A phenylalanine, set among charged residues in a helix near the C-terminus, marked the site studied on large ribosomal subunit protein mL53 from Schizosaccharomyces pombe. The binder was a 122-residue nanobody that initially had no reliably modelled position on this target. All structures and outcomes came from computation rather than experiment.

Target sequence: MIFGYINKLSILNVNPFSKASQSAKLLLAVASKETSNSLYGLNLITSLASKDTNSKPSVEVVYKDGKKLTVDPTKMNIGRLTELIDDYSKTLKFKEMMQK

Starting nanobody: QVQLVESGGGLVQAGGSLRLSCAASGFPLRTYILAWFRRAPGKEREFVAAIGGGIEVTFYTDSVKGRFTISRDHAKNTVSLQMNSLRPEDTAVYYCAAFKLHDSPDGVTTYWGQGTRVTVSA

The two are predicted to dock like this:
């Protein structure tokens, strides 16, 4: 997974007891490991769903160019979620290569 | 074996239009950035337009913005360049290219087509 073009990753309203939050929990694990070992300065924001709210899980990415991506993690597995997030990072890397 | 084949080049008068097409075989285009480059006589190959993988973000060199449109067709495994309002300075050999960027700093897999010639007469 590519973190070098991401400024902020928000993994919000994760329900630890729900299978629907599986991809969000896995993404949090990957991102937490990268944050502890990375030089990129990723701002990782997380929250847990409370039993008293109707809040829906969400993943929000803010890239270095300011683009924001908001994804419903309940609609895809970790492989698809990672691919979607990485797709724009790869596009930014390519754009950077072409602007030289 | 991975292969890219361009078509649609030809001779056109200034102000006219052409549509270039590039067919890919041997790999799924979904995971690649697809691009068009061009080489004018006596010049180095230059970037024209690109389209990203799954979310299909497009970007263009400044000289073609508003005139050229890149698109892809997942069912046909093709990428196309619609060229409108053509100018003599657009005369070049146009190349289709596919790029897969890996996680490593030097990790770029690149495939090139053979090129299709576009001539824009005054």
């Amino acid at each position: 997974m590519i973190f070098g073009y991401i400024n902020k990753l928000s993994i919000l309203n994760v329900n630890p007891f729900s299978k629907a939050s599986q991809s969000a929990k896995l993404l949090l694990a990957v991102a937490s490991k990268e944050t502890s070992n990375s030089l990129y300065g990723l701002n990782l924001i997380t929250s847990l769903a409370s039993k008293d709210t109707n809040s829906k899980p969400s993943v929000e990415v803010v890239y270095k160019d300011g683009k924001k991506l908001t994804v419903d993690p309940t609609k895809m597995n970790i492989g698809r979620l990672t691919e979607l997030i990485d797709d724009y990072s790869k596009t930014l890397k390519f754009k950077e290569m072409m602007q030289k | 074996q991975v292969q890219l084949v361009e078509s649609g080049g030809g001779l056109v008068q200034a102000g006219g239009s052409l549509r270039l097409s590039c067919a890919a075989s041997g790999f799924p285009l979904r995971t690649y950035i697809l691009a068009w480059f061009r080489r004018a006589p006596g010049k180095e190959r230059e970037f024209v337009a690109a389209i990203g993988g799954g979310i299909e973000v497009t970007f263009y060199t400044d000289s073609v913005k508003g005139r050229f449109t890149i698109s892809r067709d997942h069912a046909k495994n093709t990428v196309s360049l619609q060229m409108n309002s053509l100018r003599p300075e657009d005369t070049a050999v146009y190349y289709c290219a596919a790029f897969k960027l890996h996680d490593s700093p030097d990790g770029v897999t690149t495939y090139w087509g053979q090129g299709t010639r576009v001539t824009v007469s005054a």

Numbering runs sequentially along each chain, not by an antibody scheme. Each variant was made from, and compared with, the best nanobody so far, called the working design.

## Variant 1

Relative to the start, Ile33→Leu, Gly54→Thr, Val57→Thr and Leu101→Phe made the nanobody a far better predicted binder, and all were kept. Leu33 in CDR1 and Phe101 in CDR3 both met target Phe94, and Phe101 also lay against target Lys90, Lys93 and Met97. In CDR2, Thr54 formed a backbone hydrogen bond to target Asp87, while Thr57 rested on target Tyr88 and Thr91. Nonpolar burial beside a polar anchor plausibly settled the pose, although no substitution could be credited alone.

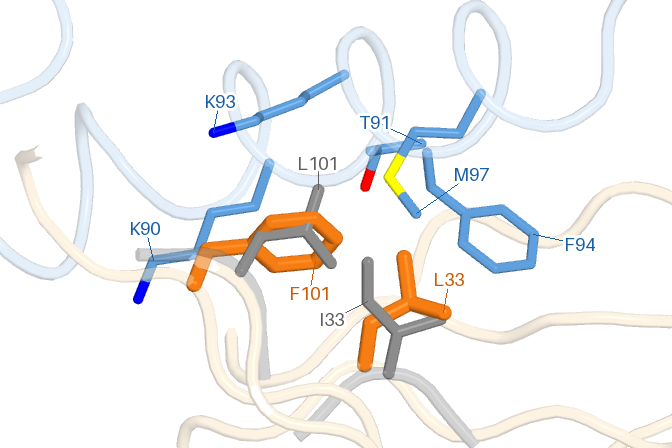
Leu101→Phe and Ile33→Leu near target Lys90, Lys93, Phe94 and Met97, with old side chains gray, new ones orange and target residues blue. Only one of the repeated predictions is pictured each time, with dashes for its possible hydrogen bonds; only those that persist from model to model count as bonds in the text.

## Variant 2

The form carrying Gly53→Trp, Pro105→Ser and Val108→Leu was predicted to grip the target less tightly. Backbone hydrogen bonds from position 53 in CDR2 to target Asp87 and from position 105 in CDR3 to target Lys93 disappeared. Leu108 reached target Met97, but binder Phe37 and Phe59 left target Met98 and Phe94, respectively, suggesting a shifted interface.

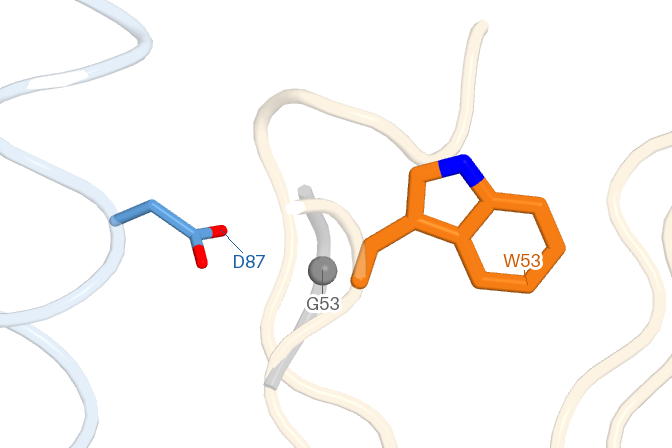
Gly53→Trp beside target Asp87.

## Variant 3

On this prediction, Gly53→Trp, Thr57→Ile and Pro105→Ser made binding weaker. The replaced residues had engaged target Asp87, Tyr88, Thr91 and Lys93. The variant could not be placed reliably, so no new contacts explained the loss.

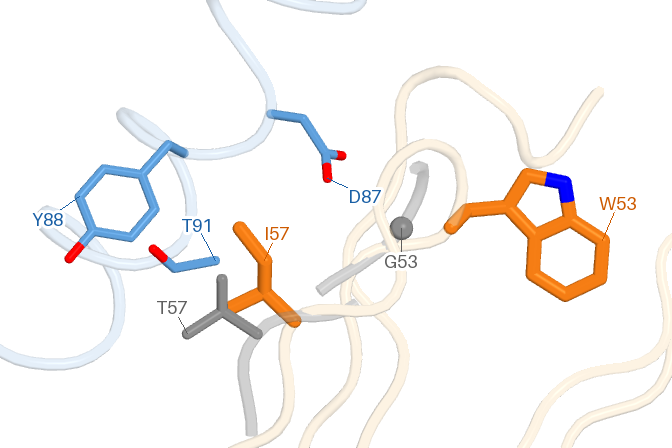
Thr57→Ile and Gly53→Trp with target Asp87, Tyr88 and Thr91.

## Variant 4

Per the model, Gly53→Trp, Ser104→Asp and Val108→Leu probably lowered affinity. Again no dependable pose emerged. Ser104 and Val108 had only grazed the target, whereas Gly53 had bonded to target Asp87, making the tryptophan a plausible but unisolated cause.

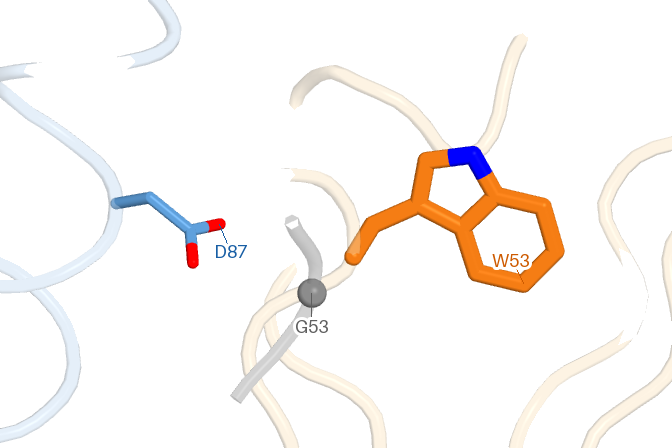
Gly53→Trp near target Asp87.

## Variant 5

Introducing Gly53→Trp alone decreased predicted affinity. The backbone bond to target Asp87 survived, but binder Phe59 lost target Phe94, while binder Arg30 gained contacts with target Arg80, Glu83 and Lys90. Glycine's small size or backbone freedom may have been needed to seat CDR2 on the helix.

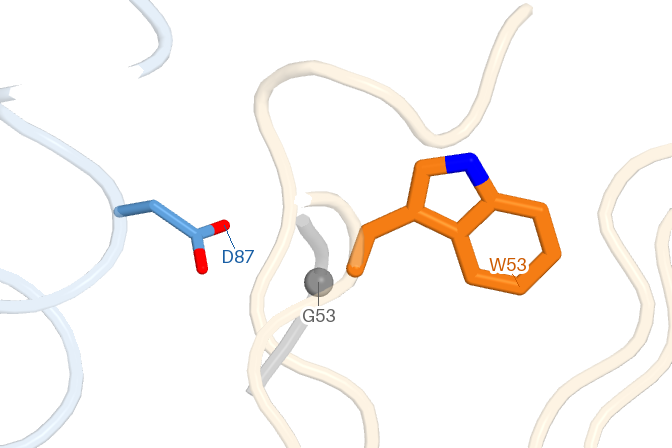
Target Asp87 and the Gly53→Trp substitution.

## Variant 6

When Thr31→Asp, Gly53→Trp and Thr54→Ser were introduced, the modelled complex was far weaker and had no trustworthy arrangement. Thr31 in CDR1 had rested on target Glu83, and Thr54 on target Asp87. Charge repulsion and a lost methyl group might have compounded the tryptophan's cost.

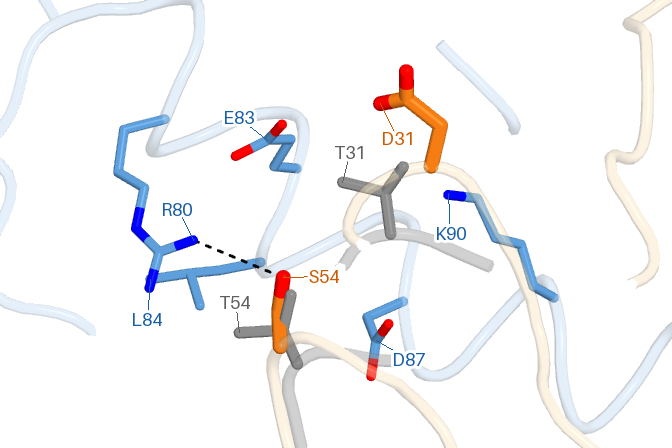
Thr54→Ser and Thr31→Asp with target Arg80, Glu83, Leu84, Asp87 and Lys90.

## Variant 7

Relative to the working design, Gly52→Ser, Glu56→Leu and Val108→Leu gave a better predicted binder and were carried forward. Ser52 hydrogen-bonded to target Asp87, which glycine had scarcely reached, and the longer Leu108 settled against target Met97. Leu56 stayed peripheral but removed a negative charge near target Asp87. Any of these could have contributed.

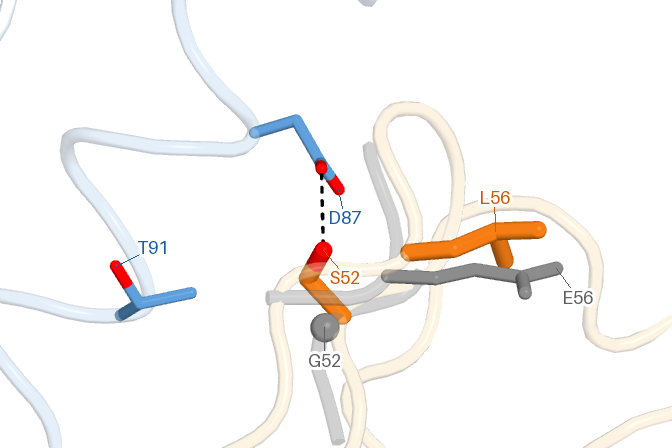
Gly52→Ser and Glu56→Leu near target Asp87 and Thr91.

## Variant 8

The form with Thr31→Asp, Gly53→Trp, Ser104→Asp and Pro105→Ser was computed to grip far less tightly. Asp31 put a negative charge beside target Glu83, which lost its salt bridge to binder Arg30. The backbone bond from position 105 to target Lys93 also vanished. New contacts with target Met1 and Met97 evidently did not compensate.

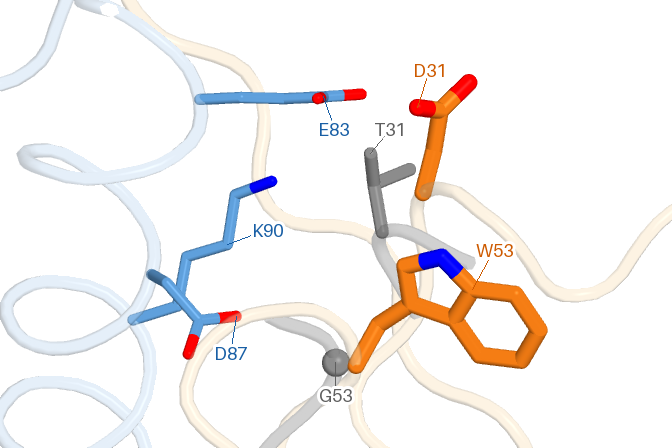
Thr31→Asp and Gly53→Trp with target Glu83, Asp87 and Lys90.

## Variant 9

Gly53→Trp, now alone in the design containing Ser52, made predicted binding far weaker. The backbone bond to target Asp87 persisted and binder Thr54 gained contact with target Glu83, so the contacts did not explain the drop. Strain in the loop remained a possibility.

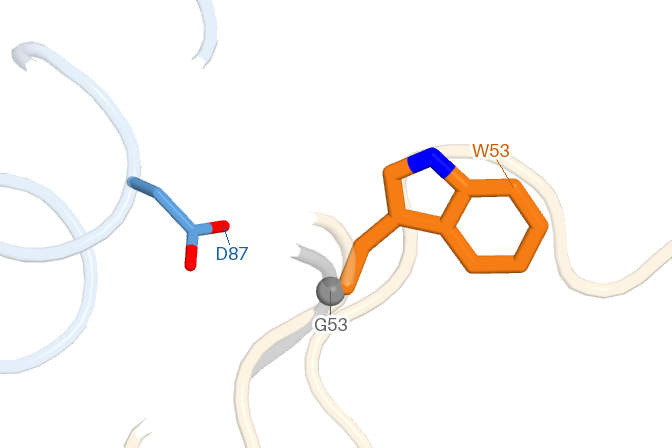
Gly53→Trp next to target Asp87.

## Variant 10

Per the model, Phe101→Asp probably reduced affinity. Asp101 formed a salt bridge with target Lys93 and still touched target Lys90, but gave up target Phe94. Covering that aromatic ring appeared to be worth more than a charge pair, which must compete with water.

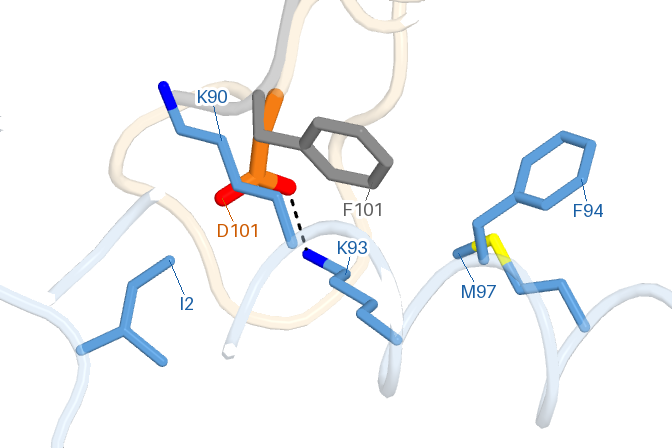
Phe101→Asp among target Lys90, Lys93, Phe94 and Met97.

## Variant 11

Introducing Thr58→Ala, Lys100→Arg and Pro105→Ser slightly increased predicted affinity, giving a new working design. Positions 58 in CDR2 and 100 in CDR3 made no stable target contact before or after. Ser105 lost the backbone bond to target Lys93, and binder Asp103 approached the like-charged target Asp86. These contacts did not account for the gain.

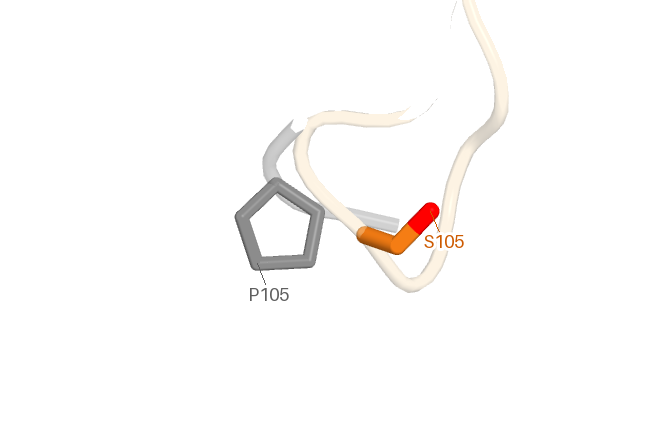
Pro105→Ser, with no target residue near enough to draw.

## Variant 12

With Thr31→Lys, Phe101→Trp and Asp103→Ile, the modelled complex was about as tight, and the working design stood. Trp101 kept the phenylalanine's partners and added target Met97, while Ile103 removed the like charge near target Asp86. However, Lys31 lost the threonine's contacts with target Glu83 and Lys90, and binder Leu108 left target Met97. Gains and losses may have cancelled.

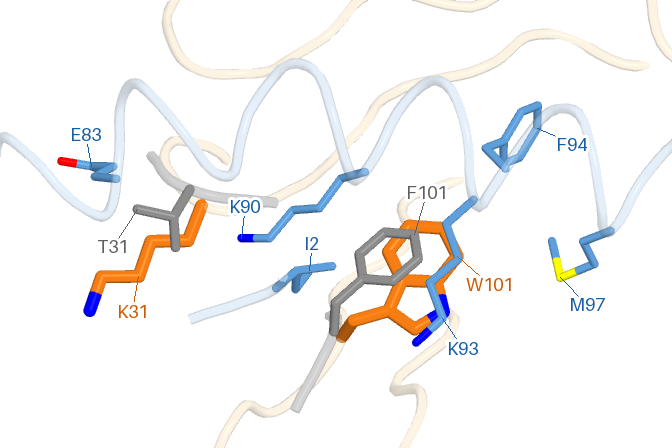
Phe101→Trp and Thr31→Lys with target Glu83, Lys90, Lys93, Phe94 and Met97.

## Variant 13

Relative to the working design, Thr54→Ser, Ile55→Gly and Thr57→Ile gave a roughly equivalent predicted binder and were not adopted. Ser54 traded packing on target Leu84 and Asp87 for further hydrogen bonding to the latter. Gly55 shed the isoleucine's contacts with target Leu69, Leu84 and Asp87, whereas Ile57 held target Tyr88 and added Thr91, possibly offsetting the losses.

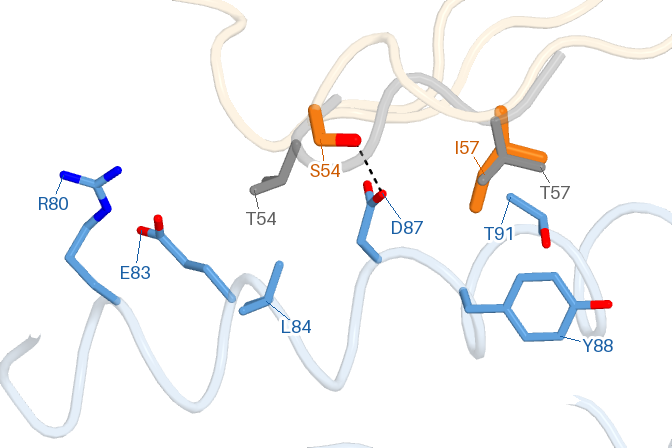
Thr54→Ser and Thr57→Ile near target Leu84, Asp87, Tyr88 and Thr91.

## Variant 14

The form carrying Ala50→Tyr, Thr54→Tyr, Ile55→Asp and Asp106→Gln was predicted to grip far less tightly, and no credible pose remained. Bulky rings replaced small residues near target Phe94 and Asp87, an acid replaced the isoleucine beside target Asp87, and Gln106 lacked the charge that had paired with target Lys93. Crowding and unfavorable electrostatics were plausible causes but could not be separated.

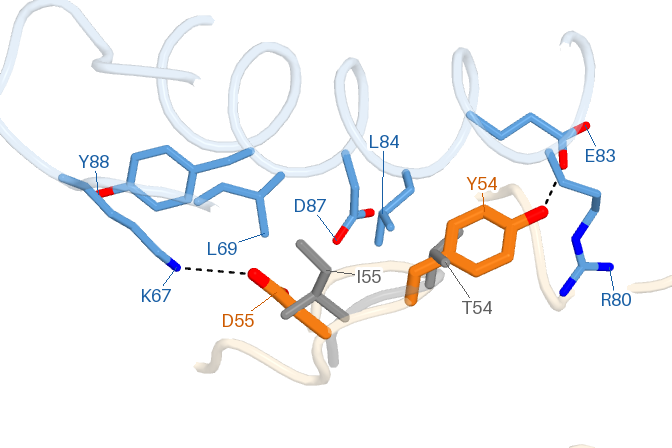
Thr54→Tyr and Ile55→Asp with target Leu69, Leu84, Asp87 and Tyr88.

## Variant 15

On this prediction, Ile55→Gly alone made binding stronger, and it was kept. Position 55 lost its packing against target Leu69, Leu84 and Asp87, along with its backbone bond. Elsewhere, binder Thr54 gained a hydrogen bond to target Asp87, Thr57 reached target Thr91, and framework Phe47 met target Met98. Glycine may have let its neighbors sit better, a benefit perhaps masked by the accompanying substitutions in variant 13.

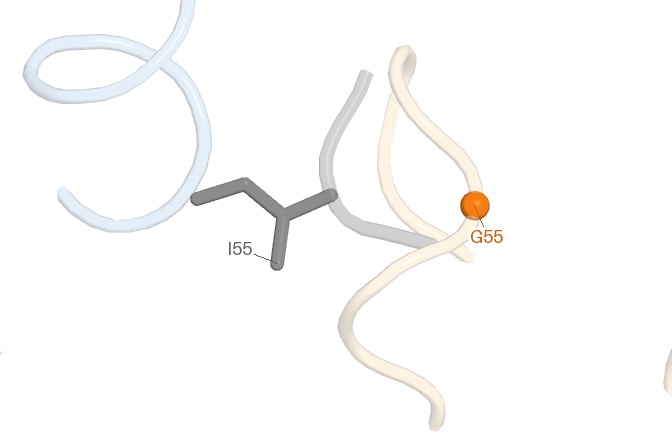
Ile55→Gly, with the old binder laid onto the new pose and no target residue near enough to draw.

## Variant 16

Per the model, Arg30→Gly probably left affinity about unchanged, and it was not retained. The CDR1 salt bridge to target Glu83 disappeared and binder Phe47 left target Met98, while Phe101 regained target Met97. The bridge apparently contributed little, or its loss was offset.

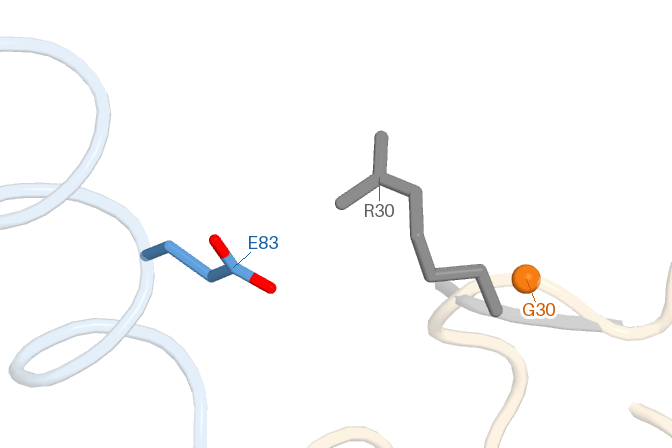
Arg30→Gly beside target Glu83.

## Final design and site preferences

Variant 15 was the best overall, predicted to bind far better than the start, with moderate confidence in its interface. It carried Ile33→Leu, Gly52→Ser, Gly54→Thr, Ile55→Gly, Glu56→Leu, Val57→Thr, Thr58→Ala, Lys100→Arg, Leu101→Phe, Pro105→Ser and Val108→Leu.

Final sequence: QVQLVESGGGLVQAGGSLRLSCAASGFPLRTYLLAWFRRAPGKEREFVAAISGTGLTAFYTDSVKGRFTISRDHAKNTVSLQMNSLRPEDTAVYYCAAFRFHDSSDGLTTYWGQGTRVTVSA

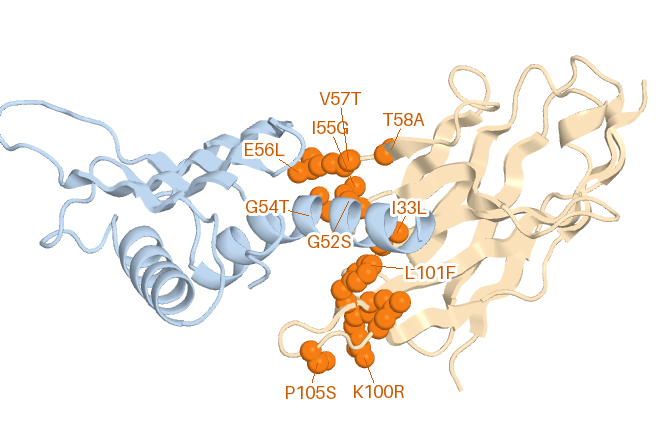
The final complex, with the target pale blue, the binder pale orange and side chains that differ from the start as orange spheres.

The predictions favored a nonpolar, largely aromatic surface around target Phe94, supplied by binder Leu33, Phe37, Phe47, Phe59, Phe99 and Phe101 and extended to target Met97 by Leu108. At target Asp87, they favored a compact CDR2, with small hydroxyl-bearing residues at 52 and 54 and glycines at 53 and 55. Binder Thr57 covered target Tyr88 and Thr91. Isoleucine at 57 and tryptophan at 101 were each tolerated alongside other substitutions.

The predictions disfavored tryptophan at binder position 53 and aspartate at 101. Acids facing target Glu83 or Asp87 and large rings at binder positions 50 and 54 also looked unfavorable, although these were tested only in combinations. Overall, the models rewarded nonpolar cover and a closely fitted, hydrogen-bonding loop more than salt bridges.